# Minibinder substitutions against a Fusarium NACHT-NTPase N-terminal domain protein

The target is the NACHT-NTPase and P-loop NTPases N-terminal domain-containing protein from the Fusarium sambucinum species complex.

Target sequence: MENFPQVAQALQTLNGSVAGLNAAIQGGTQSDAGQVRVQMAADQVKQSLKYLNNCKSSIEEHPDEYQDDAKKNASGPCSGQIVASLSALAQGIENAHESFPDNVASELKSVLEEFEKVQSSWEQLAQDNGASADNHYPGLLPRLPQHLDGAFEKLGGR

Starting binder: SLKEEVEKMVDKYRKLLNIAKKKGDKDDIEKYKNVLKQLKTIQKRSEKLENSSEEDKKEALKIFKDYIEEQAKN

The predicted pose of the binder on its target:
């Protein structure tokens, strides 16, 4: 996103926060401190998602600049990184879900619900720009929650 | 106590917000408002830890401090 540096920065921040949440889960959830670690990391992911969602208006107000970026394939490395980080998080949740205290499971469900809000928010933009699902952010961002469907099922679904 | 340590962080960032307001530093005003919002959540979580072990309270305080310091970073 060469014309939208705030979106690219938001995705980089989101990628880091997703990796941080997976690391918190791997650190263990049975102690009170471990539960706090997961809760705080989950809060960071939700903040990163809200910031990303607030950046959507930059593309909505300048669709010609988005089309210029799409023509140049300027989706950046953040698209592949966030998919990999989400896949790792989903695996981490699926591997450890049986040991989650209720407050941890509830917090992780809240994170997944925030990803679905991003999906809902970006679906219209993707439709308006004829966006592909590949590396173009309006087409990619509505599909990020799908990488977490298996984790969502293990946490008892929506 | 964990409650007292969290209250010290609240007091610190209230003072920093007031300084930023006097200087008219819009970026710092927004940053410290966000930090204080996060500290409200941290206060609620610290209350639920009152009966936790001293080791868990010490670790939670470190997690809270590290989180707030990251939020205060430019």
């Amino acid at each position: 996103m060469e014309n939208f540096p705030q979106v690219a920065q938001a995705l980089q921040t989101l990628n880091g926060s997703v990796a941080g949440l997976n690391a918190a889960i791997q650190g263990g959830t049975q102690s009170d401190a471990g539960q706090v670690r997961v809760q705080m990391a989950a809060d960071q992911v939700k903040q990163s998602l809200k910031y990303l969602n607030n950046c959507k208006s930059s593309i909505e107000e300048h669709p010609d600049e988005y089309q210029d970026d799409a023509k140049k394939n300027a989706s950046g490395p953040c698209s592949g990184q966030i998919v990999a980080s989400l896949s790792a998080l989903a695996q981490g949740i699926e591997n450890a879900h049986e040991s989650f205290p209720d407050n941890v499971a509830s917090e992780l469900k809240s994170v997944l619900e925030e990803f679905e809000k991003v999906q809902s928010s970006w679906e219209q933009l993707a439709q308006d720009n004829g966006a592909s699902a590949d590396n173009h952010y309006p087409g990619l961002l509505p599909r990020l929650p799908q990488h977490l469907d298996g984790a969502f099922e293990k946490l008892g679904g929506r | 106590s964990l409650k007292e340590e969290v209250e010290k962080m609240v007091d610190k960032y209230r003072k920093l917000l007031n300084i930023a307001k006097k200087k008219g530093d819009k970026d710092d005003i927004e940053k410290y408002k966000n930090v204080l919002k996060q500290l409200k959540t941290i206060q609620k979580r610290s209350e639920k830890l009152e009966n936790s072990s001293e080791e868990d309270k010490k670790e939670a305080l470190k997690i809270f401090k590290d989180y707030i310091e990251e939020q205060a970073k430019n």

All structures and binding effects described here are computational predictions, not measurements.

## Round 1: Y67F

Binder Y67, on helix 3, packs against target M40 and hydrogen-bonds to target Q47. Changed to phenylalanine, it underperforms the start in silico by a wide margin. No reliable pose emerges. Losing the hydroxyl may matter in this sequence, but there are no contacts to confirm that.

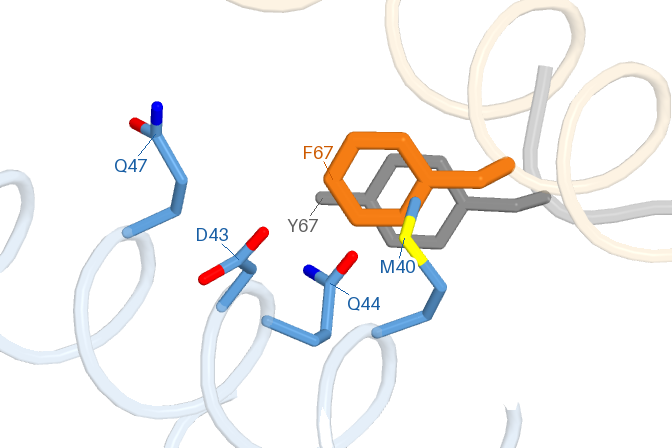
Y67F near target M40, D43, Q44 and Q47, with the old side chain gray, the new one orange and target residues blue. These views use one predicted model apiece and draw its polar contacts as dashes; the text counts only contacts that most of the models share.

## Round 2: R45E/I63A

Binder R45, on helix 2, lies against target Q39 and M40 and forms salt bridges with D43 and E107. Binder I63, on helix 3, touches target V36, R37 and M40. The pair badly underperforms in silico, leaving the start as the working design. The binder cannot be placed with confidence. Glutamate would face like charges and alanine would remove hydrophobic bulk, so either could be responsible.

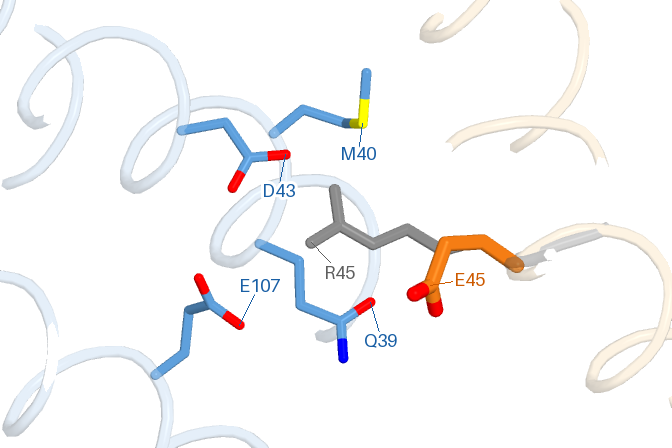
R45E laid onto the earlier pose, with target Q39, M40, D43 and E107.

## Round 3: I63L/Y67F

Binder I63 covers target V36, R37 and M40, while Y67 reaches target M40 and Q47. In silico this combination outperforms the start, and it becomes the working design.

L63 packs only against target R37, and F67 lies across M40, D43 and Q44. Binder R45 picks up target V36 but loses E107, binder L49 adds target A33, and binder S52 largely lets go of target D32. Since Y67F alone fares poorly, its effect evidently depends on position 63. Leucine, which branches farther from the backbone than isoleucine, may let the neighboring ring settle differently.

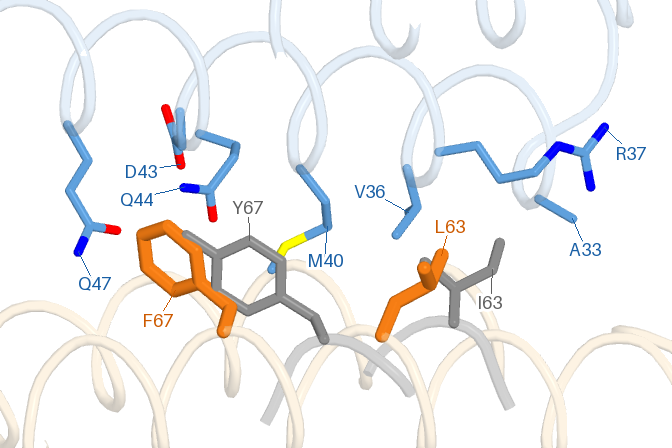
I63L/Y67F with target A33, V36, R37, M40, D43, Q44 and Q47.

## Round 4: R45L/F67G

Binder R45 now packs along target V36, Q39 and M40 and pairs with D43, while binder F67 covers target M40, D43 and Q44. The variant underperforms the working design in silico. L45 retains the packing without the salt bridge, and G67 only grazes target M40 and Q44. The lost charge pair, the missing ring and glycine's poor helix propensity are all plausible costs.

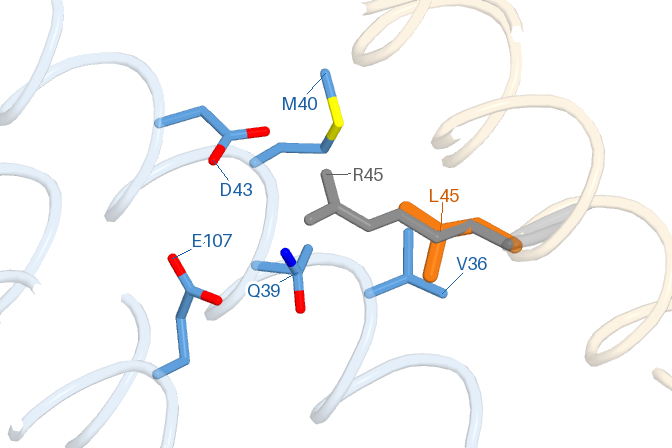
R45L with target V36, Q39, M40, D43 and E107.

## Round 5: R45H/F64T

This round again replaces binder R45, the partner of target D43, along with binder F64, which rests on target V36 and M40. The result underperforms heavily in silico.

The pose shifts. H45 touches target V36 and hydrogen-bonds to Q39, T64 makes only glancing contact, and binder F67 leaves target M40 and D43. New contacts, including a salt bridge from binder D56 to target R37, apparently do not compensate. Histidine is short and mostly neutral, and threonine is small and polar, so both probably suit this surface poorly.

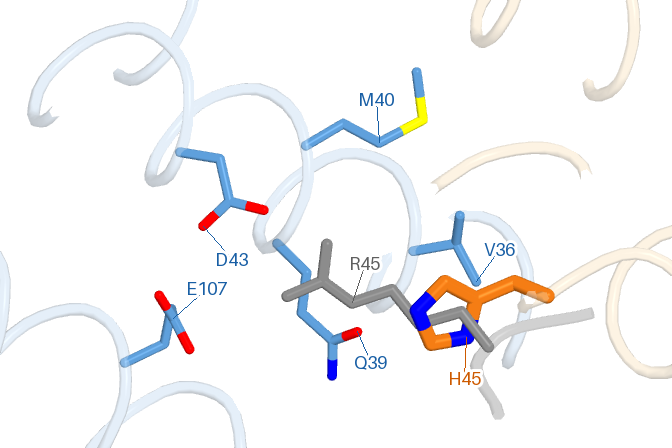
R45H with target V36, Q39, M40, D43 and E107.

## Round 6: L49F

Binder L49, on helix 2, sits against target D32, A33 and V36. With phenylalanine there, the design greatly underperforms in silico. The prediction yields no dependable binding mode, perhaps because a rigid ring is too bulky for a spot that leucine fits.

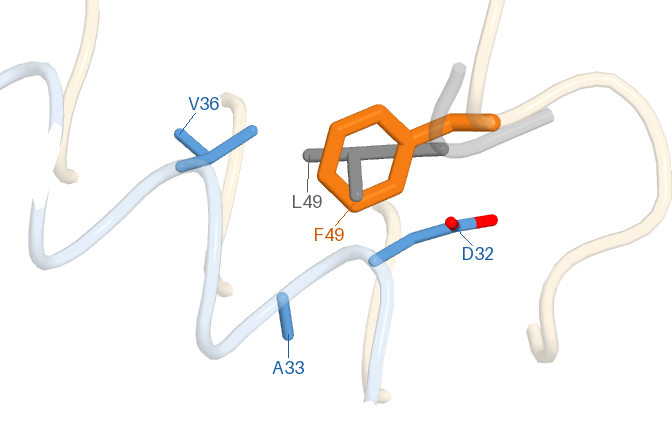
L49F with target D32, A33 and V36.

## Round 7: S52A/F67L

Binder S52, in the loop between helices 2 and 3, just brushes target D32, and binder F67 packs on target M40, D43 and Q44. In silico, the pair underperforms by a large margin. A52 has no persistent target contact, L67 touches the same residues as the ring, and binder L63 gains target M40. These contacts do not explain the drop. Leucine's smaller surface or an altered loop might.

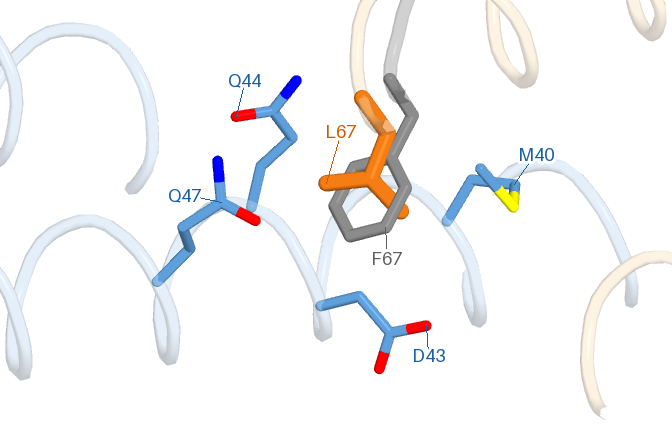
F67L with target M40, D43, Q44 and Q47.

## Round 8: Q71L

Binder Q71, near the end of helix 3, both packs against and hydrogen-bonds to target Q47. The leucine variant outperforms the working design in silico and replaces it, so I63L/Y67F/Q71L is carried forward.

L71 keeps the packing, and binder F67 now reaches target Q47 too. An exposed hydrogen bond competes with water and often contributes little. Covering the glutamine's methylene groups with nonpolar side chains may be worth more, and leucine also favors a helix.

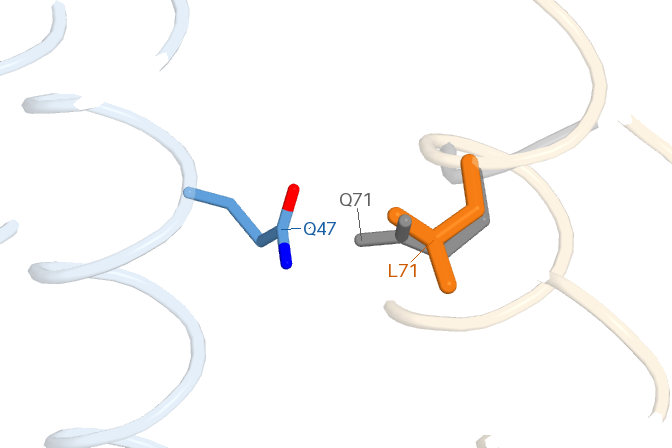
Q71L beside target Q47.

## Round 9: A60S/E70K

Both positions are on binder helix 3, where A60 has no lasting target contact and E70 skims target Q44. The variant performs about level with the working design in silico and is not kept. S60 grazes target A33, and K70 still only skims Q44, so both seem too peripheral to matter much here.

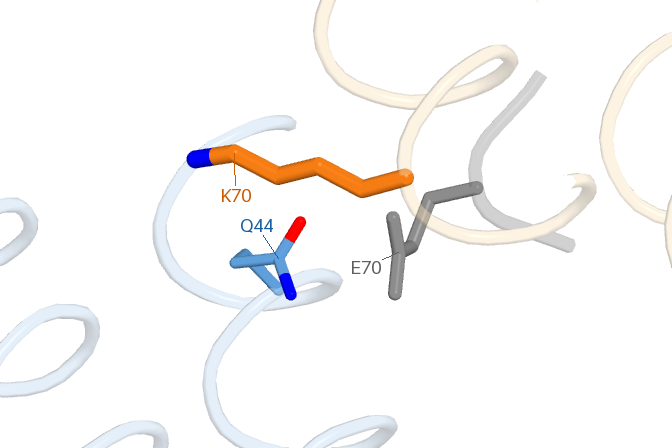
E70K near target Q44.

## Round 10: Q38N/K48A

On binder helix 2, Q38 makes no consistent target contact in the working design, and K48 hydrogen-bonds to target Q35. Together, the substitutions underperform severely in silico.

N38 brushes target Q47, and A48 loses the bond. Binder N34 and S52 gain hydrogen bonds, but binder R45 comes off target V36 and M40, and binder L49 off target A33. That loss of central packing may be the cost, though this round cannot assign it to either substitution.

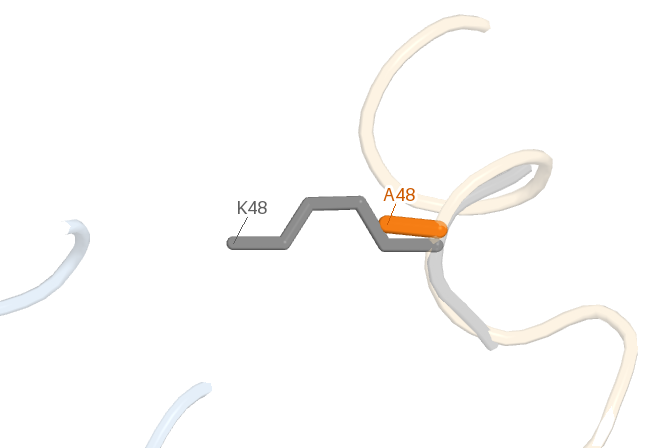
K48A, with the old binder laid onto the new pose and no target residue close enough to draw.

## Round 11: I42V/L49Y

Binder I42, on helix 2, packs against target M40, and binder L49 against target D32, A33 and V36. This variant strongly underperforms in silico. The binder shifts: V42 loses steady contact, while Y49 moves onto target V36 and M40 and hydrogen-bonds to Q39. Binder R45 also loses target V36. As with L49F, a ring may not fit leucine's site, although shortening position 42 could contribute.

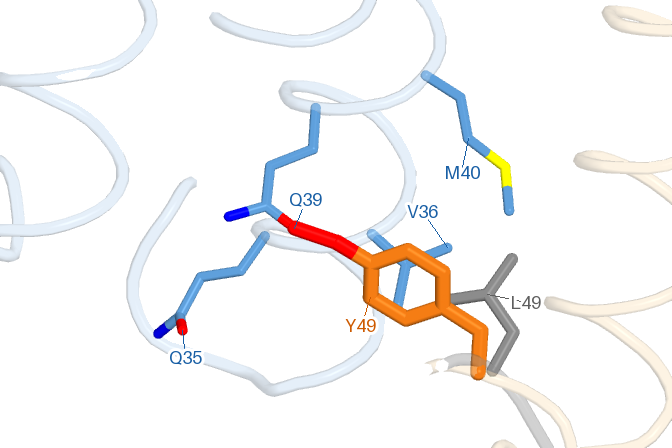
L49Y, with the old binder laid onto the new pose, and target Q35, V36, Q39 and M40.

## Round 12: K48A/E70K

Binder K48 donates a hydrogen bond to target Q35, and binder E70 lies at the fringe of target Q44. The in silico result is essentially unchanged, and the working design stays. A48 makes no stable contact and K70 remains marginal, suggesting that the bond to Q35 is dispensable.

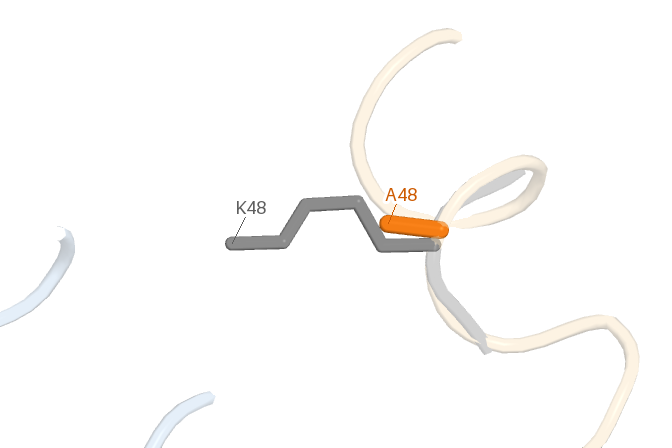
K48A, with the old binder laid onto the new pose and no target residue within drawing range.

## Round 13: K48H

Here histidine replaces binder K48, the partner of target Q35. It underperforms in silico. H48 hydrogen-bonds to target D32 and Q35 and packs against D32, so the contacts offer no explanation. Histidine's lower helix propensity, or the cost of stripping water from the aspartate, could be involved.

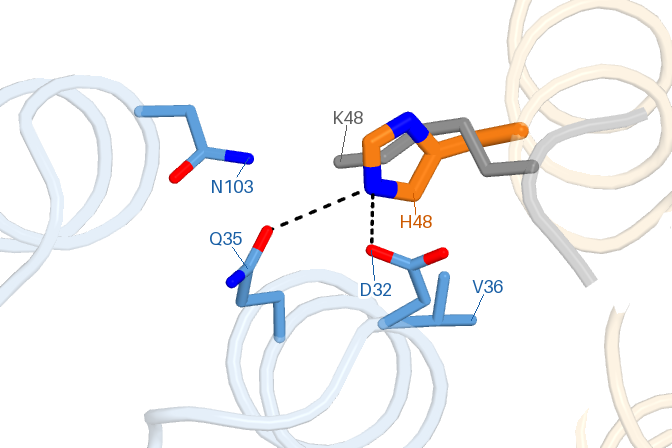
K48H with target D32, Q35, V36 and N103.

## Round 14: K48A

The binder lysine that bonds to target Q35 now becomes alanine on its own. The variant roughly matches the working design in silico and is not adopted. A48 grazes target D32, binder N74 gains contact with target Y51, and binder F67 slips off target Q47. The lysine's bond again looks optional, which points to Q38N, alone or in combination, as the trouble in round 10.

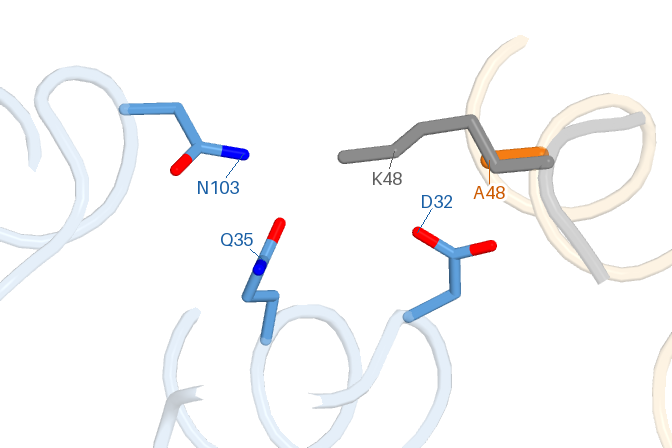
K48A with target D32, Q35 and N103.

## Round 15: E50A/A60S

Neither binder E50, on helix 2, nor binder A60 holds a regular contact with the target. In silico, the variant comes out about even, so the working design stands. The new side chains also stay clear of the target, which probably explains the tolerance.

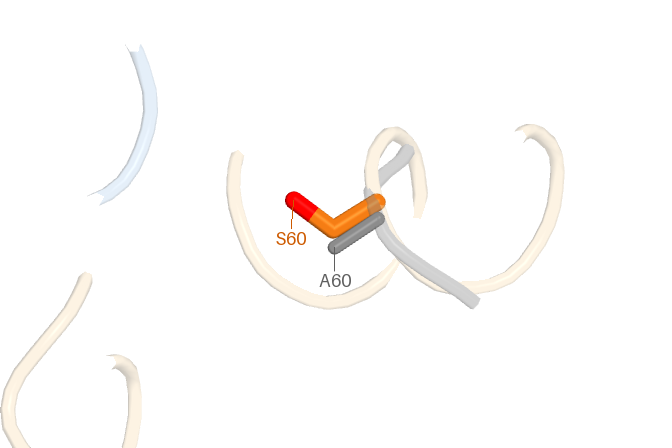
A60S, with no target residue near enough to draw.

## Round 16: E70K

Binder E70, in faint contact with target Q44, has its charge reversed alone. This makes no appreciable difference in silico and is not retained. K70 is just as loosely engaged, consistent with an edge position that is indifferent to charge.

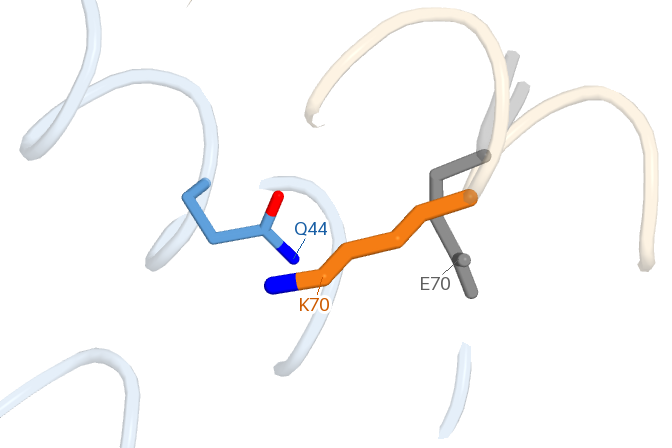
E70K alongside target Q44.

## Round 17: K48A/A60S

Binder K48 bonds to target Q35, while binder A60 has no steady partner. The combination underperforms drastically in silico. No trustworthy pose is found, although each substitution is tolerated in other variants. Contacts cannot account for this, and it cautions against assuming that neutral changes stay neutral together.

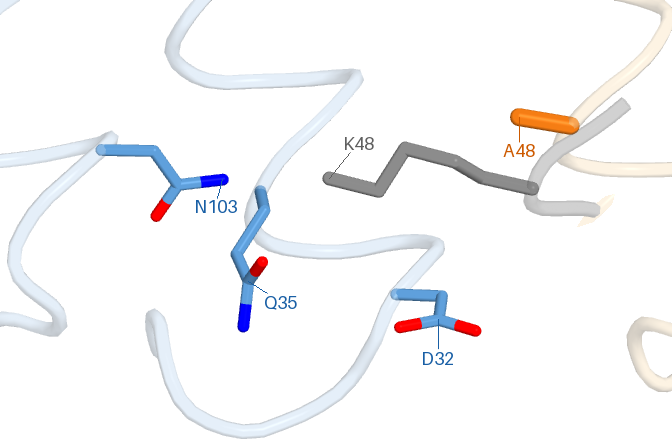
K48A near target D32, Q35 and N103.

## Round 18: K73A

Binder K73, at the tip of helix 3, has no sustained target contact. Alanine performs on a par with it in silico and is not carried forward. A73 also stays off the target, while binder E70 gains a hydrogen bond to target Q44 and binder F67 loses target Q47, with little apparent net effect.

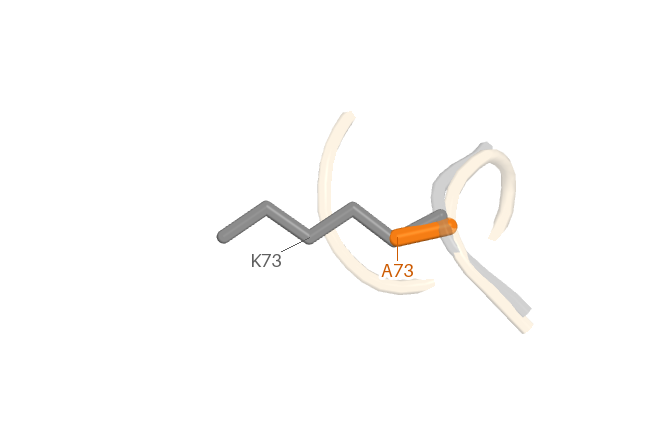
K73A, with no target residue close enough to show.

## The final design

The best design is I63L/Y67F/Q71L from round 8. It far outperforms the start in silico, and its interface is predicted with confidence.

Final sequence: SLKEEVEKMVDKYRKLLNIAKKKGDKDDIEKYKNVLKQLKTIQKRSEKLENSSEEDKKEALKLFKDFIEELAKN

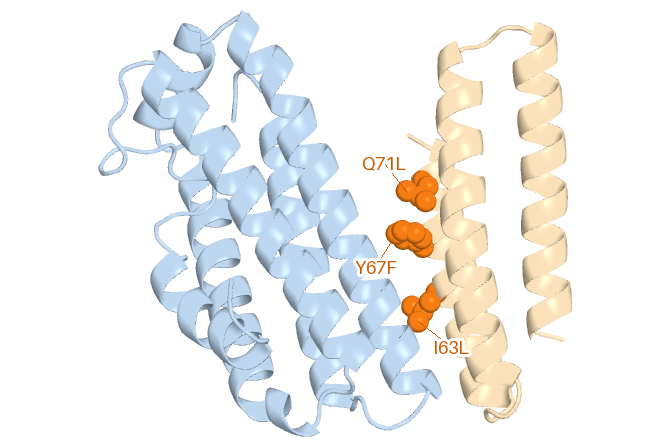
The whole final complex, with the target pale blue, the binder pale orange and side chains that differ from the start as orange spheres.

## What the predictions favor

The modelled site is the target helix running from D32 to Q47, with hydrophobic V36 and M40 at its center. Binder I42, L49 and F64 cover this patch. The predictions favor keeping their size and shape, and especially avoiding phenylalanine or tyrosine at 49.

Arginine suits binder position 45, apparently because its long stem packs on target V36, Q39 and M40 while its tip pairs with D43. Every replacement underperforms, though always alongside another substitution. Binder E59 supplies a complementary salt bridge to target R37, but is never varied.

On binder helix 3, the favored set is L63 against target R37, F67 across M40, D43, Q44 and Q47, and L71 against Q47. Keep L63 and F67 together, since F67 with isoleucine at 63 fares poorly, as do the variants with smaller residues at 67.

Binder positions 50, 70 and 73 look permissive, and 48 accepts lysine or alanine better than histidine. Avoid combining K48A with Q38N or A60S. Overall, the predictions favor well-fitted nonpolar packing around the R45 salt bridge over extra hydrogen bonds at the rim.